# Nanobody variants against a Burkholderiales AraC family transcriptional regulator

Target, an AraC family transcriptional regulator from Burkholderiales (possibly a single domain): MRRPQQGATMSTTSLPTFLEFEAESLAAGFDEVLERPWAPGTVLDTHRHPFAASALVVQGTMWLRCGDVVRELRPGDRFALAPDEPHDERYGDEGATYWVARKNPR

Starting nanobody, numbered sequentially along the chain: QVQLVESGGGLVQSGDSLRLSCTASGRTDDIVAMGWYRQAPGKRRELVADIINGELLNYADSVKGRFTISRDNTKDTVYLQMNSLKPEDTAVYYCNALDLITDRDYWGKGTQVTVSS

The predicted pose of the binder on its target:
């Protein structure tokens, strides 16, 4: 079943710049923003972080699993992880890059 | 804690080669990625190359075919062979190690690579 994206179609074809993503993230209260590229075929087994993360995929394809839910993510798609949320990641044949904002618990 | 010790930078001419090395020491058990970033004046620090899970090679598009990353399986050491250097490769090159469990990046002090025409 396809998720409705008619209102979001323009934003998925017009990615923000890194500077715009960074400014948006800092204004929302995140304290670290970085670009994270991953090689084709990368598999990261289940792990967790003490920080919250909010990310935007800008290149390639990845799969994020949280619990029993797996999401396929492409450029323009966003994902978020709560502090200590278990997850794993897999990366497609061209790898993927996302921009990620982190909010450290302090 | 992870310490990174780098070597191999310098001043070379366009078309020359250099080889960088970086050795990690300390608590290295959970390092999932190790490699190099670079930063030219006025630019963001960018990934050059890394090795993920000790096996998967990852390169920036701008260096593919010219740079080769490799590792010594008996030590926590990675090498960056930089061939066909261009003035655009001029930057401070930083060794980086990523601990997946703590999501902590560790950085070397950096080594200058300068390529003159």

All structures and binding effects described here were predicted by computation, and none was measured.

## The CDR3 loop

The first mutant carried L100T in CDR3 of the binder. The starting design, which served as the template, could not be placed reliably on the target, so L100 had no known partners. The prediction classed the change as affinity-reducing. The mutant was likewise unplaced, leaving no contacts to explain the result.

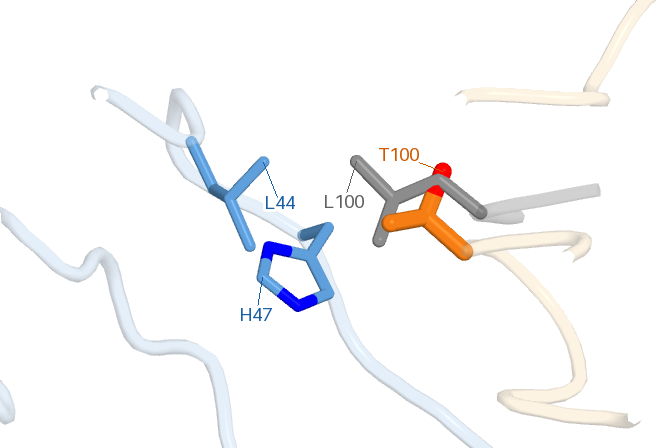
L100T near target L44 and H47, with the old side chain in gray, the new one in orange and target residues in blue. Here and below, any dashes link polar atoms that lie close in one sampled model; the text goes by what most predictions agree on, which may be fewer bonds.

D103W replaced another CDR3 residue whose partners were unknown. This mutant showed a predicted gain in affinity and became the template. A defined pose emerged, with W103 packed against target W38, L44, H47, H49 and F51. The broad indole ring probably anchored the loop on this largely aromatic patch.

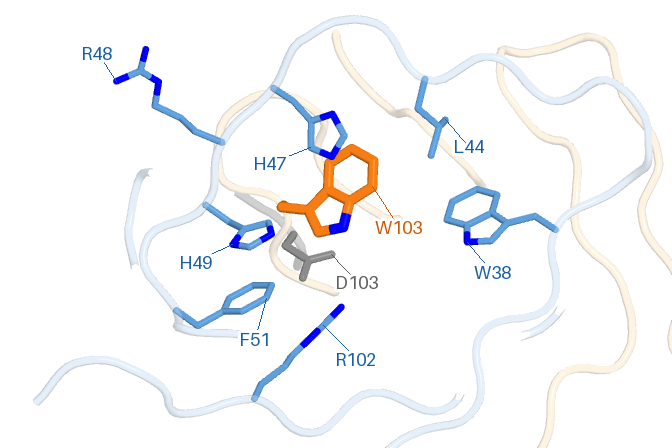
D103W among target W38, L44, H47, H49 and F51.

Binder T102 made only glancing contact with the target loop at H49, P50 and F51. Introducing T102M brought a decline in predicted binding, and the change was discarded. M102 grazed only P50, although binder L100 now packed against target H47. A nonpolar side chain apparently gained little at this edge of the interface.

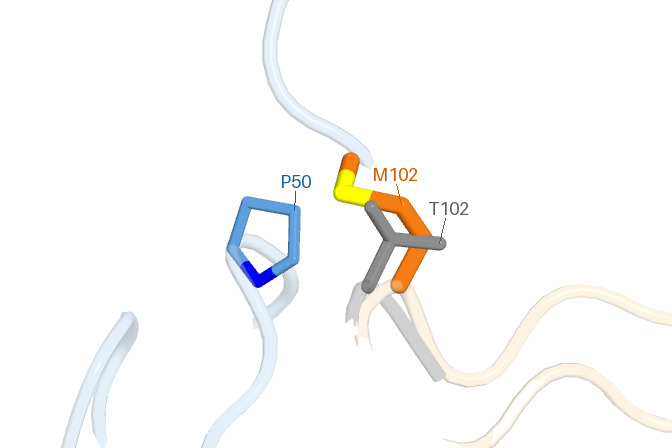
T102M beside target P50.

L98A shortened a binder side chain that rested on target W38. The binder bearing it was predicted to engage the target far less tightly than the template, and no longer had a dependable pose. A methyl group presumably could not reach the tryptophan as leucine had.

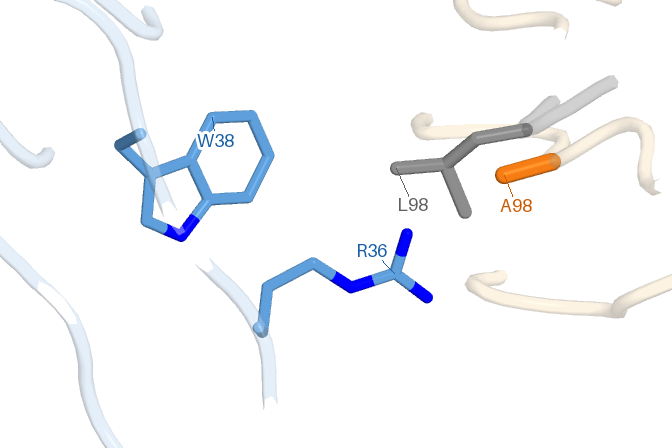
L98A with target R36 and W38.

T102I placed a branched hydrocarbon where binder threonine had brushed target H49, P50 and F51. With this change, binding was expected to be much poorer. The complex could not be modelled with confidence. Isoleucine preserved the branching of threonine, so that feature alone seemed insufficient.

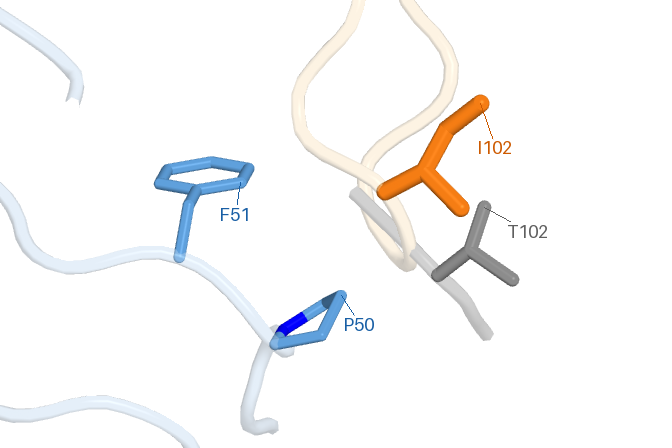
T102I beside target P50 and F51.

## CDR2 and CDR3 around target W38

In CDR2, I52P altered a binder residue that packed against target W38 and A39. It greatly weakened the predicted interaction, and the binder lost its defined position. Proline probably could not reproduce the packing of isoleucine, and it may also have distorted the backbone.

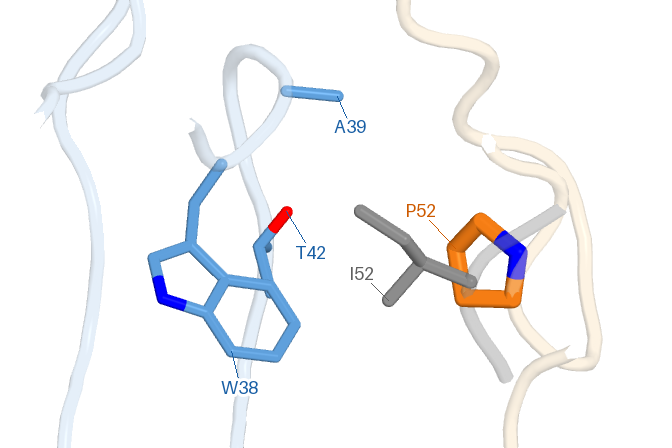
I52P, laid onto the template's pose, with target W38, A39 and T42.

T102V exchanged the hydroxyl of the binder threonine, lightly touching target H49 to F51, for a methyl group. The mutant was classed as lowering predicted affinity, and its placement was uncertain. Valine is nearly the same size as threonine, and methionine and isoleucine also lack the hydroxyl, so polarity may have mattered here. No hydrogen bond to the target was seen that would confirm this.

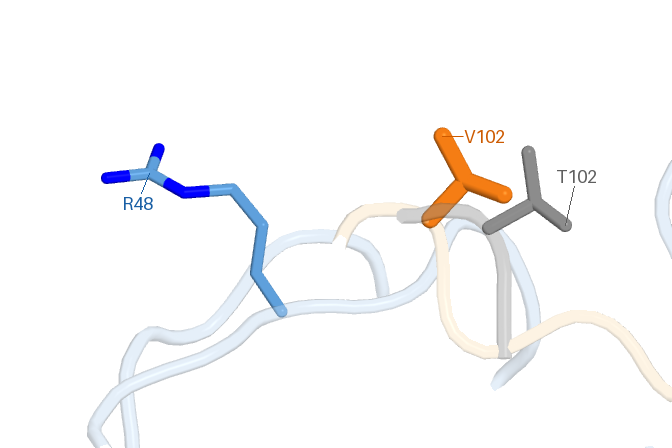
T102V near target R48.

Binder L57, in CDR2, only skimmed target A39. The L57T mutant gave a predicted loss of affinity and no trustworthy pose. So marginal a contact did not readily explain the loss, although leucine may have supported the shape of the loop.

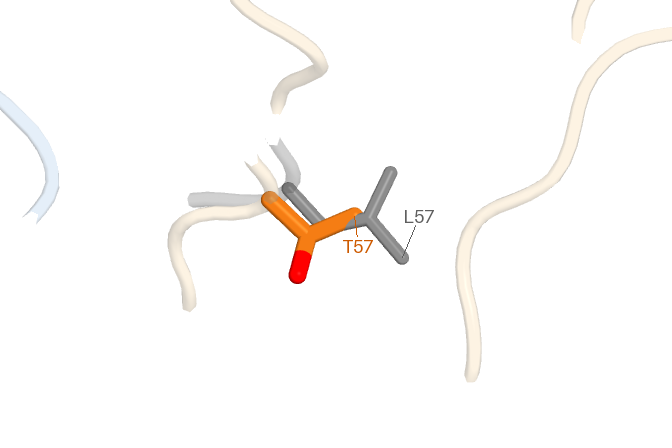
L57T, with no target residue close enough to be drawn.

D105E lengthened an acidic CDR3 side chain that formed salt bridges with target R36 and R102 while lying near the like-charged E32. Introducing it caused a steep decline in predicted binding and left the pose unresolved. Because the charge was unchanged, geometry was the likely cause: the extra methylene could have displaced the carboxylate from the arginines or moved it toward E32.

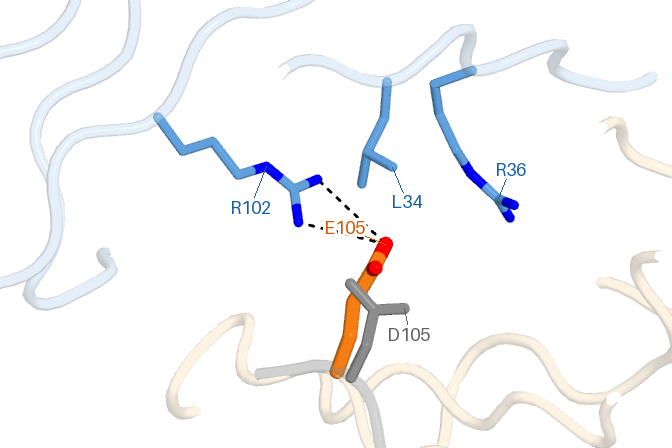
D105E with target L34, R36 and R102.

W103N removed the binder's indole ring from target W38, L44, H47, H49 and F51. This mutant was predicted to engage the target about as tightly as the template, which was retained. The pose nevertheless shifted. N103 packed against target R36, hydrogen-bonded to it through both backbone and side chain, and also hydrogen-bonded to target Y98. Binder L98 gained packing on R36, and binder L100 on target L44 and H47. In exchange, the framework lost the hydrogen bond from Y37 to target R36, along with the packing of R44 on target F18 and of L47 on target P37. Gains and losses apparently balanced, suggesting that position 103 could serve in either an aromatic or a polar arrangement.

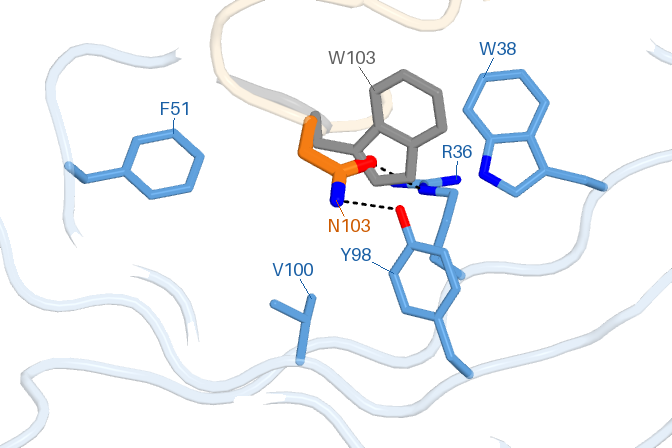
W103N, with the old binder laid onto the new pose, near target R36, W38, F51 and Y98.

I52Y put an aromatic ring in place of the binder isoleucine lying against target W38 and A39. Binding was likely to be far poorer, according to a prediction that offered no reliable pose. As with proline, a differently shaped side chain seemed unable to fit, in this case perhaps through crowding.

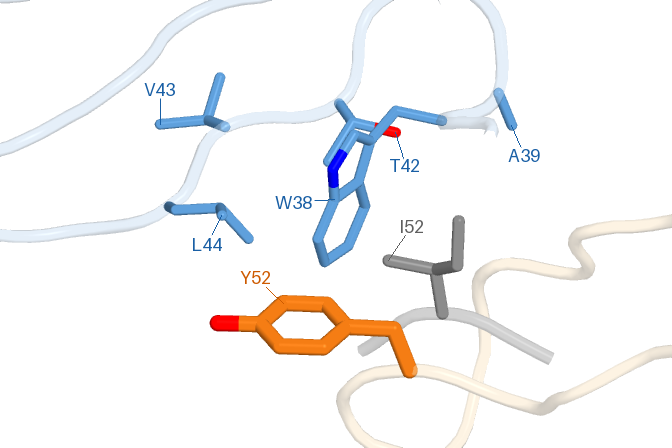
I52Y with target W38, A39, T42, V43 and L44.

I52V trimmed a single carbon from the same binder residue at target W38 and A39. It sharply weakened the modelled interaction, and the binder's position became indeterminate. Together with the proline and tyrosine mutants, this implied a need for the particular size and shape of isoleucine.

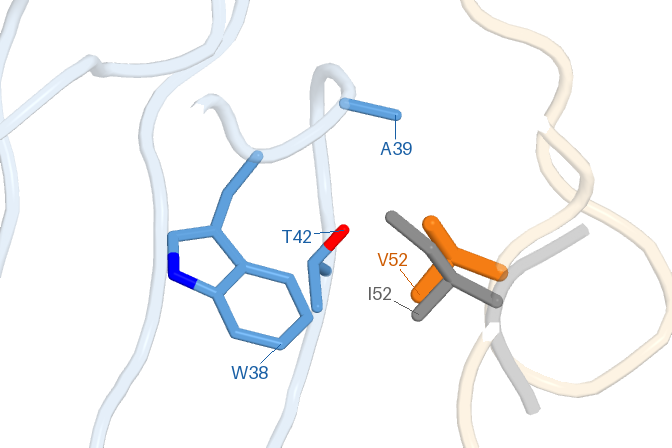
I52V with target W38, A39 and T42.

R104K changed a CDR3 residue that had no persistent contact with the target. The prediction placed it in the affinity-reducing class, and it was set aside. K104 made no lasting contact either, so the interface did not account for the difference.

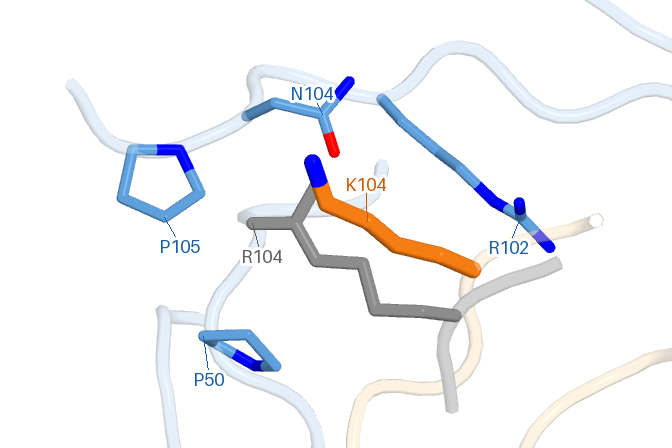
R104K near target P50, R102, N104 and P105.

## CDR2 along target P37 to V43

Binder N58 hydrogen-bonded to the backbone of target P37 and packed against A39. The N58E mutant suffered a large predicted loss of affinity and could not be positioned with any certainty. The backbone carbonyl of a proline needs a hydrogen-bond donor, which asparagine offers and charged glutamate does not, so that bond was probably forfeited.

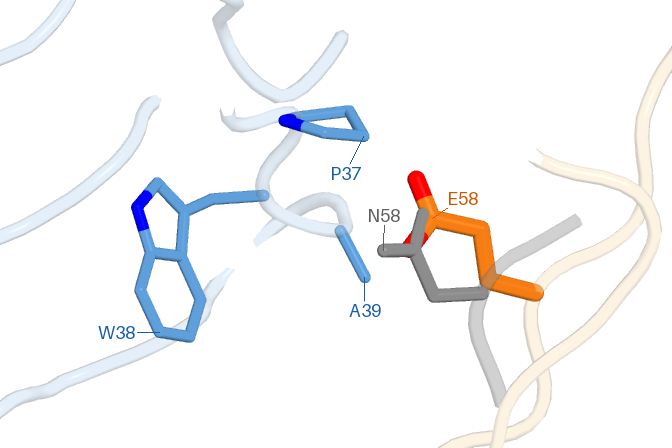
N58E with target P37, W38 and A39.

I52Y+N53I+N58M altered three CDR2 residues together. Binder I52 had packed on target W38 and A39, N53 had hydrogen-bonded to the backbone of V43, and N58 had bonded to the backbone of P37 while touching A39. Introducing the set produced a marked decline in predicted binding, with no credible pose. The loss of both amides may have contributed, but I52Y had been very damaging alone, and the effects of the other two changes could not be separated.

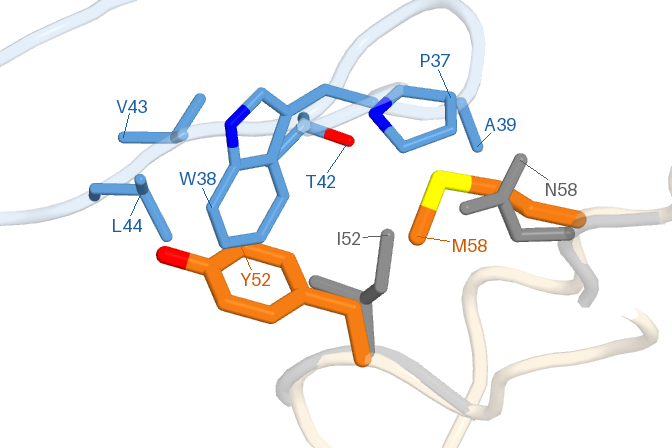
I52Y and N58M of the triple mutant, laid onto the template's pose, along target P37 to A39 and T42 to L44.

N58R substituted a long, basic side chain for the binder amide at target P37 and A39. The resulting binder was predicted to hold the target much less tightly than the template, and its orientation was undefined. Arginine can donate hydrogen bonds, so a donor alone seemed not to be enough. The results with both charges pointed to a short, neutral residue.

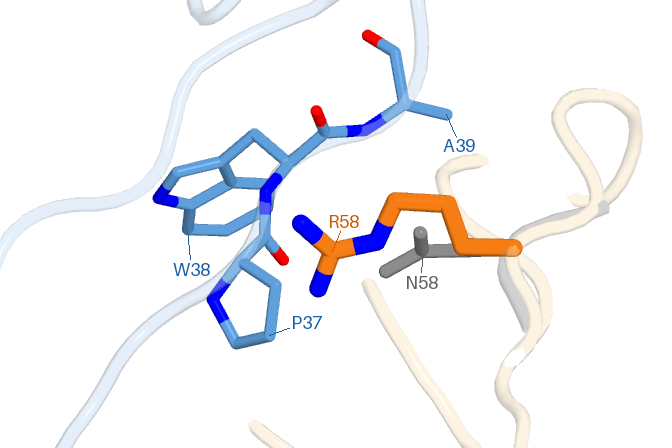
N58R with target P37, W38 and A39.

## CDR3 and CDR1 near target R36, F51 and R102

R104L made a nonpolar residue of the binder arginine that lacked a steady target partner. With this change, binding was expected to be better, and the mutant became the template, now carrying D103W+R104L. L104 packed against target F51, while binder N58 gained a hydrogen bond to the backbone of target A39. In this pose, leucine probably extended the hydrophobic contact next to W103.

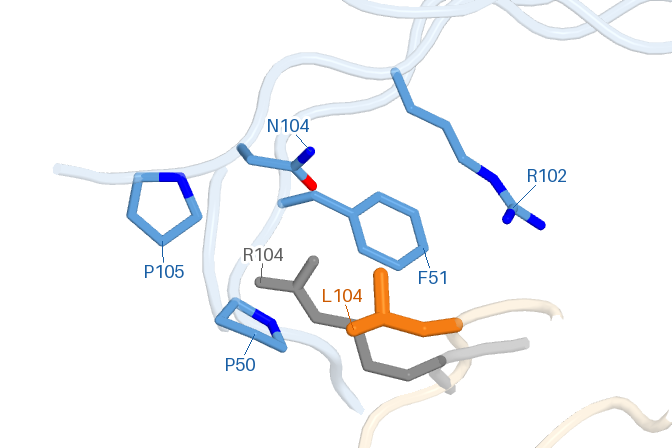
R104L near target P50, F51 and R102.

D29S+A33R+W103D combined two CDR1 changes with a return to aspartate at position 103. Neither D29 nor A33 of the binder had touched the target consistently, whereas W103 lay against target L44, H47 and H49 in this template. The combination strengthened the predicted interaction and was adopted as the template.

The pose shifted, and S29 remained without a stable partner. R33 packed on target W38 and hydrogen-bonded to the backbone of P37, despite the nearby positive charge of target R36. D103 formed salt bridges with target R36 and R102, bonded to both through its backbone, and packed on F51 and R102. Binder L98 gained packing on R36, while binder L100 packed on target H47 and made a backbone hydrogen bond to H49. The framework lost the bond from Y37 to target R36, as well as the contacts of R44 with target F18 and E35.

As with W103N, a small polar residue at 103 had turned toward R36. An acid plausibly suited the paired arginines while R33 secured the neighbouring strand, but this mutant could not assign the gain to any one change.

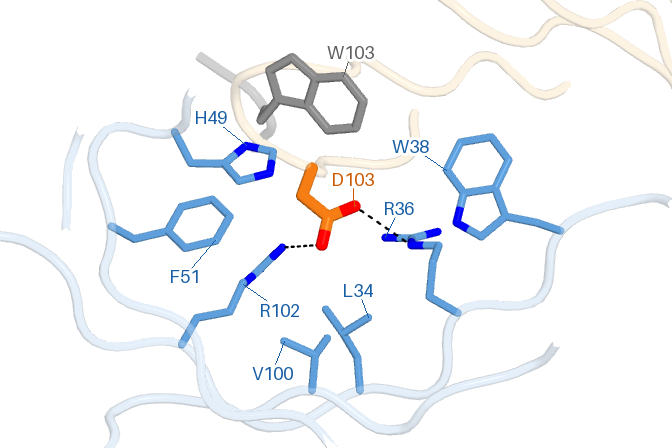
W103D of the triple mutant among target R36, W38, H49, F51 and R102.

L104R restored the binder's original arginine where leucine now only grazed target R102. The prediction classed the mutant as affinity-enhancing, and it became the template. R104 lay close to the like-charged R102, so its contacts did not explain the gain. Leucine had already lost its packing on F51 in the shifted pose, which may have removed its earlier advantage.

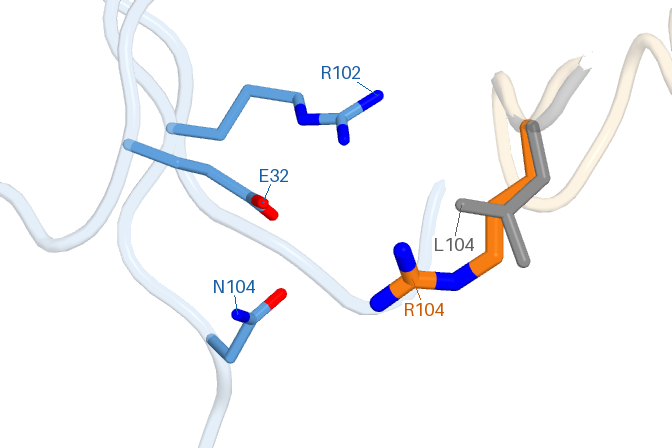
L104R near target E32, R102 and N104.

## The interface as a whole

The best design overall was the one produced by L104R: QVQLVESGGGLVQSGDSLRLSCTASGRTSDIVRMGWYRQAPGKRRELVADIINGELLNYADSVKGRFTISRDNTKDTVYLQMNSLKPEDTAVYYCNALDLITDRDYWGKGTQVTVSS

It had a confidently modelled interface and far better predicted binding than the starting nanobody. Because positions 103 and 104 had both reverted, it differed from the start only by D29S+A33R. That pair therefore accounted for the net gain. R33 was the likelier contributor, since it contacted the target, but neither change was tested alone.

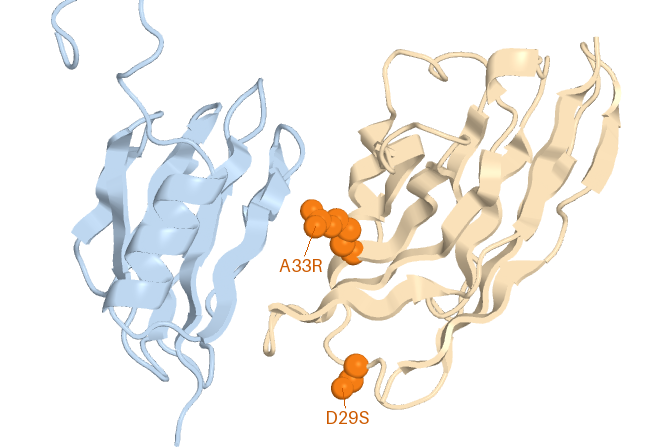
The whole final complex, with the target in pale blue, the binder in pale orange and the side chains that differ from the start as orange spheres.

The predictions favored a binder that covered target W38 and paired acids with the arginines on the target's strands. Binder V32, R33 and L98 packed on W38, with R33 also bonding to the backbone of P37 and L98 resting on R36. Short acidic side chains served the basic patch, D103 pairing with target R36 and R102, and D105 with R36. On the other flank, binder L100 packed on target L44 and H47, and the backbones of L100 and I101 bonded to H49.

In CDR2, the models favored close-fitting aliphatic residues and small neutral amides. Binder I52 lay on target A39 and T42, L56 on T42 and N58 on A39, while N53 bonded to the backbone of V43.

The predictions argued against shortening binder L98, lengthening D105, putting proline, valine or tyrosine at 52, placing a charge at 58, making 102 nonpolar, and using threonine at 57 or 100, although all were tested on earlier templates. Preferences at 103 and 104 depended on their surroundings. Tryptophan and leucine were favored while position 103 faced the aromatic patch, whereas aspartate and arginine were favored alongside S29 and R33, with position 103 facing the target's arginines.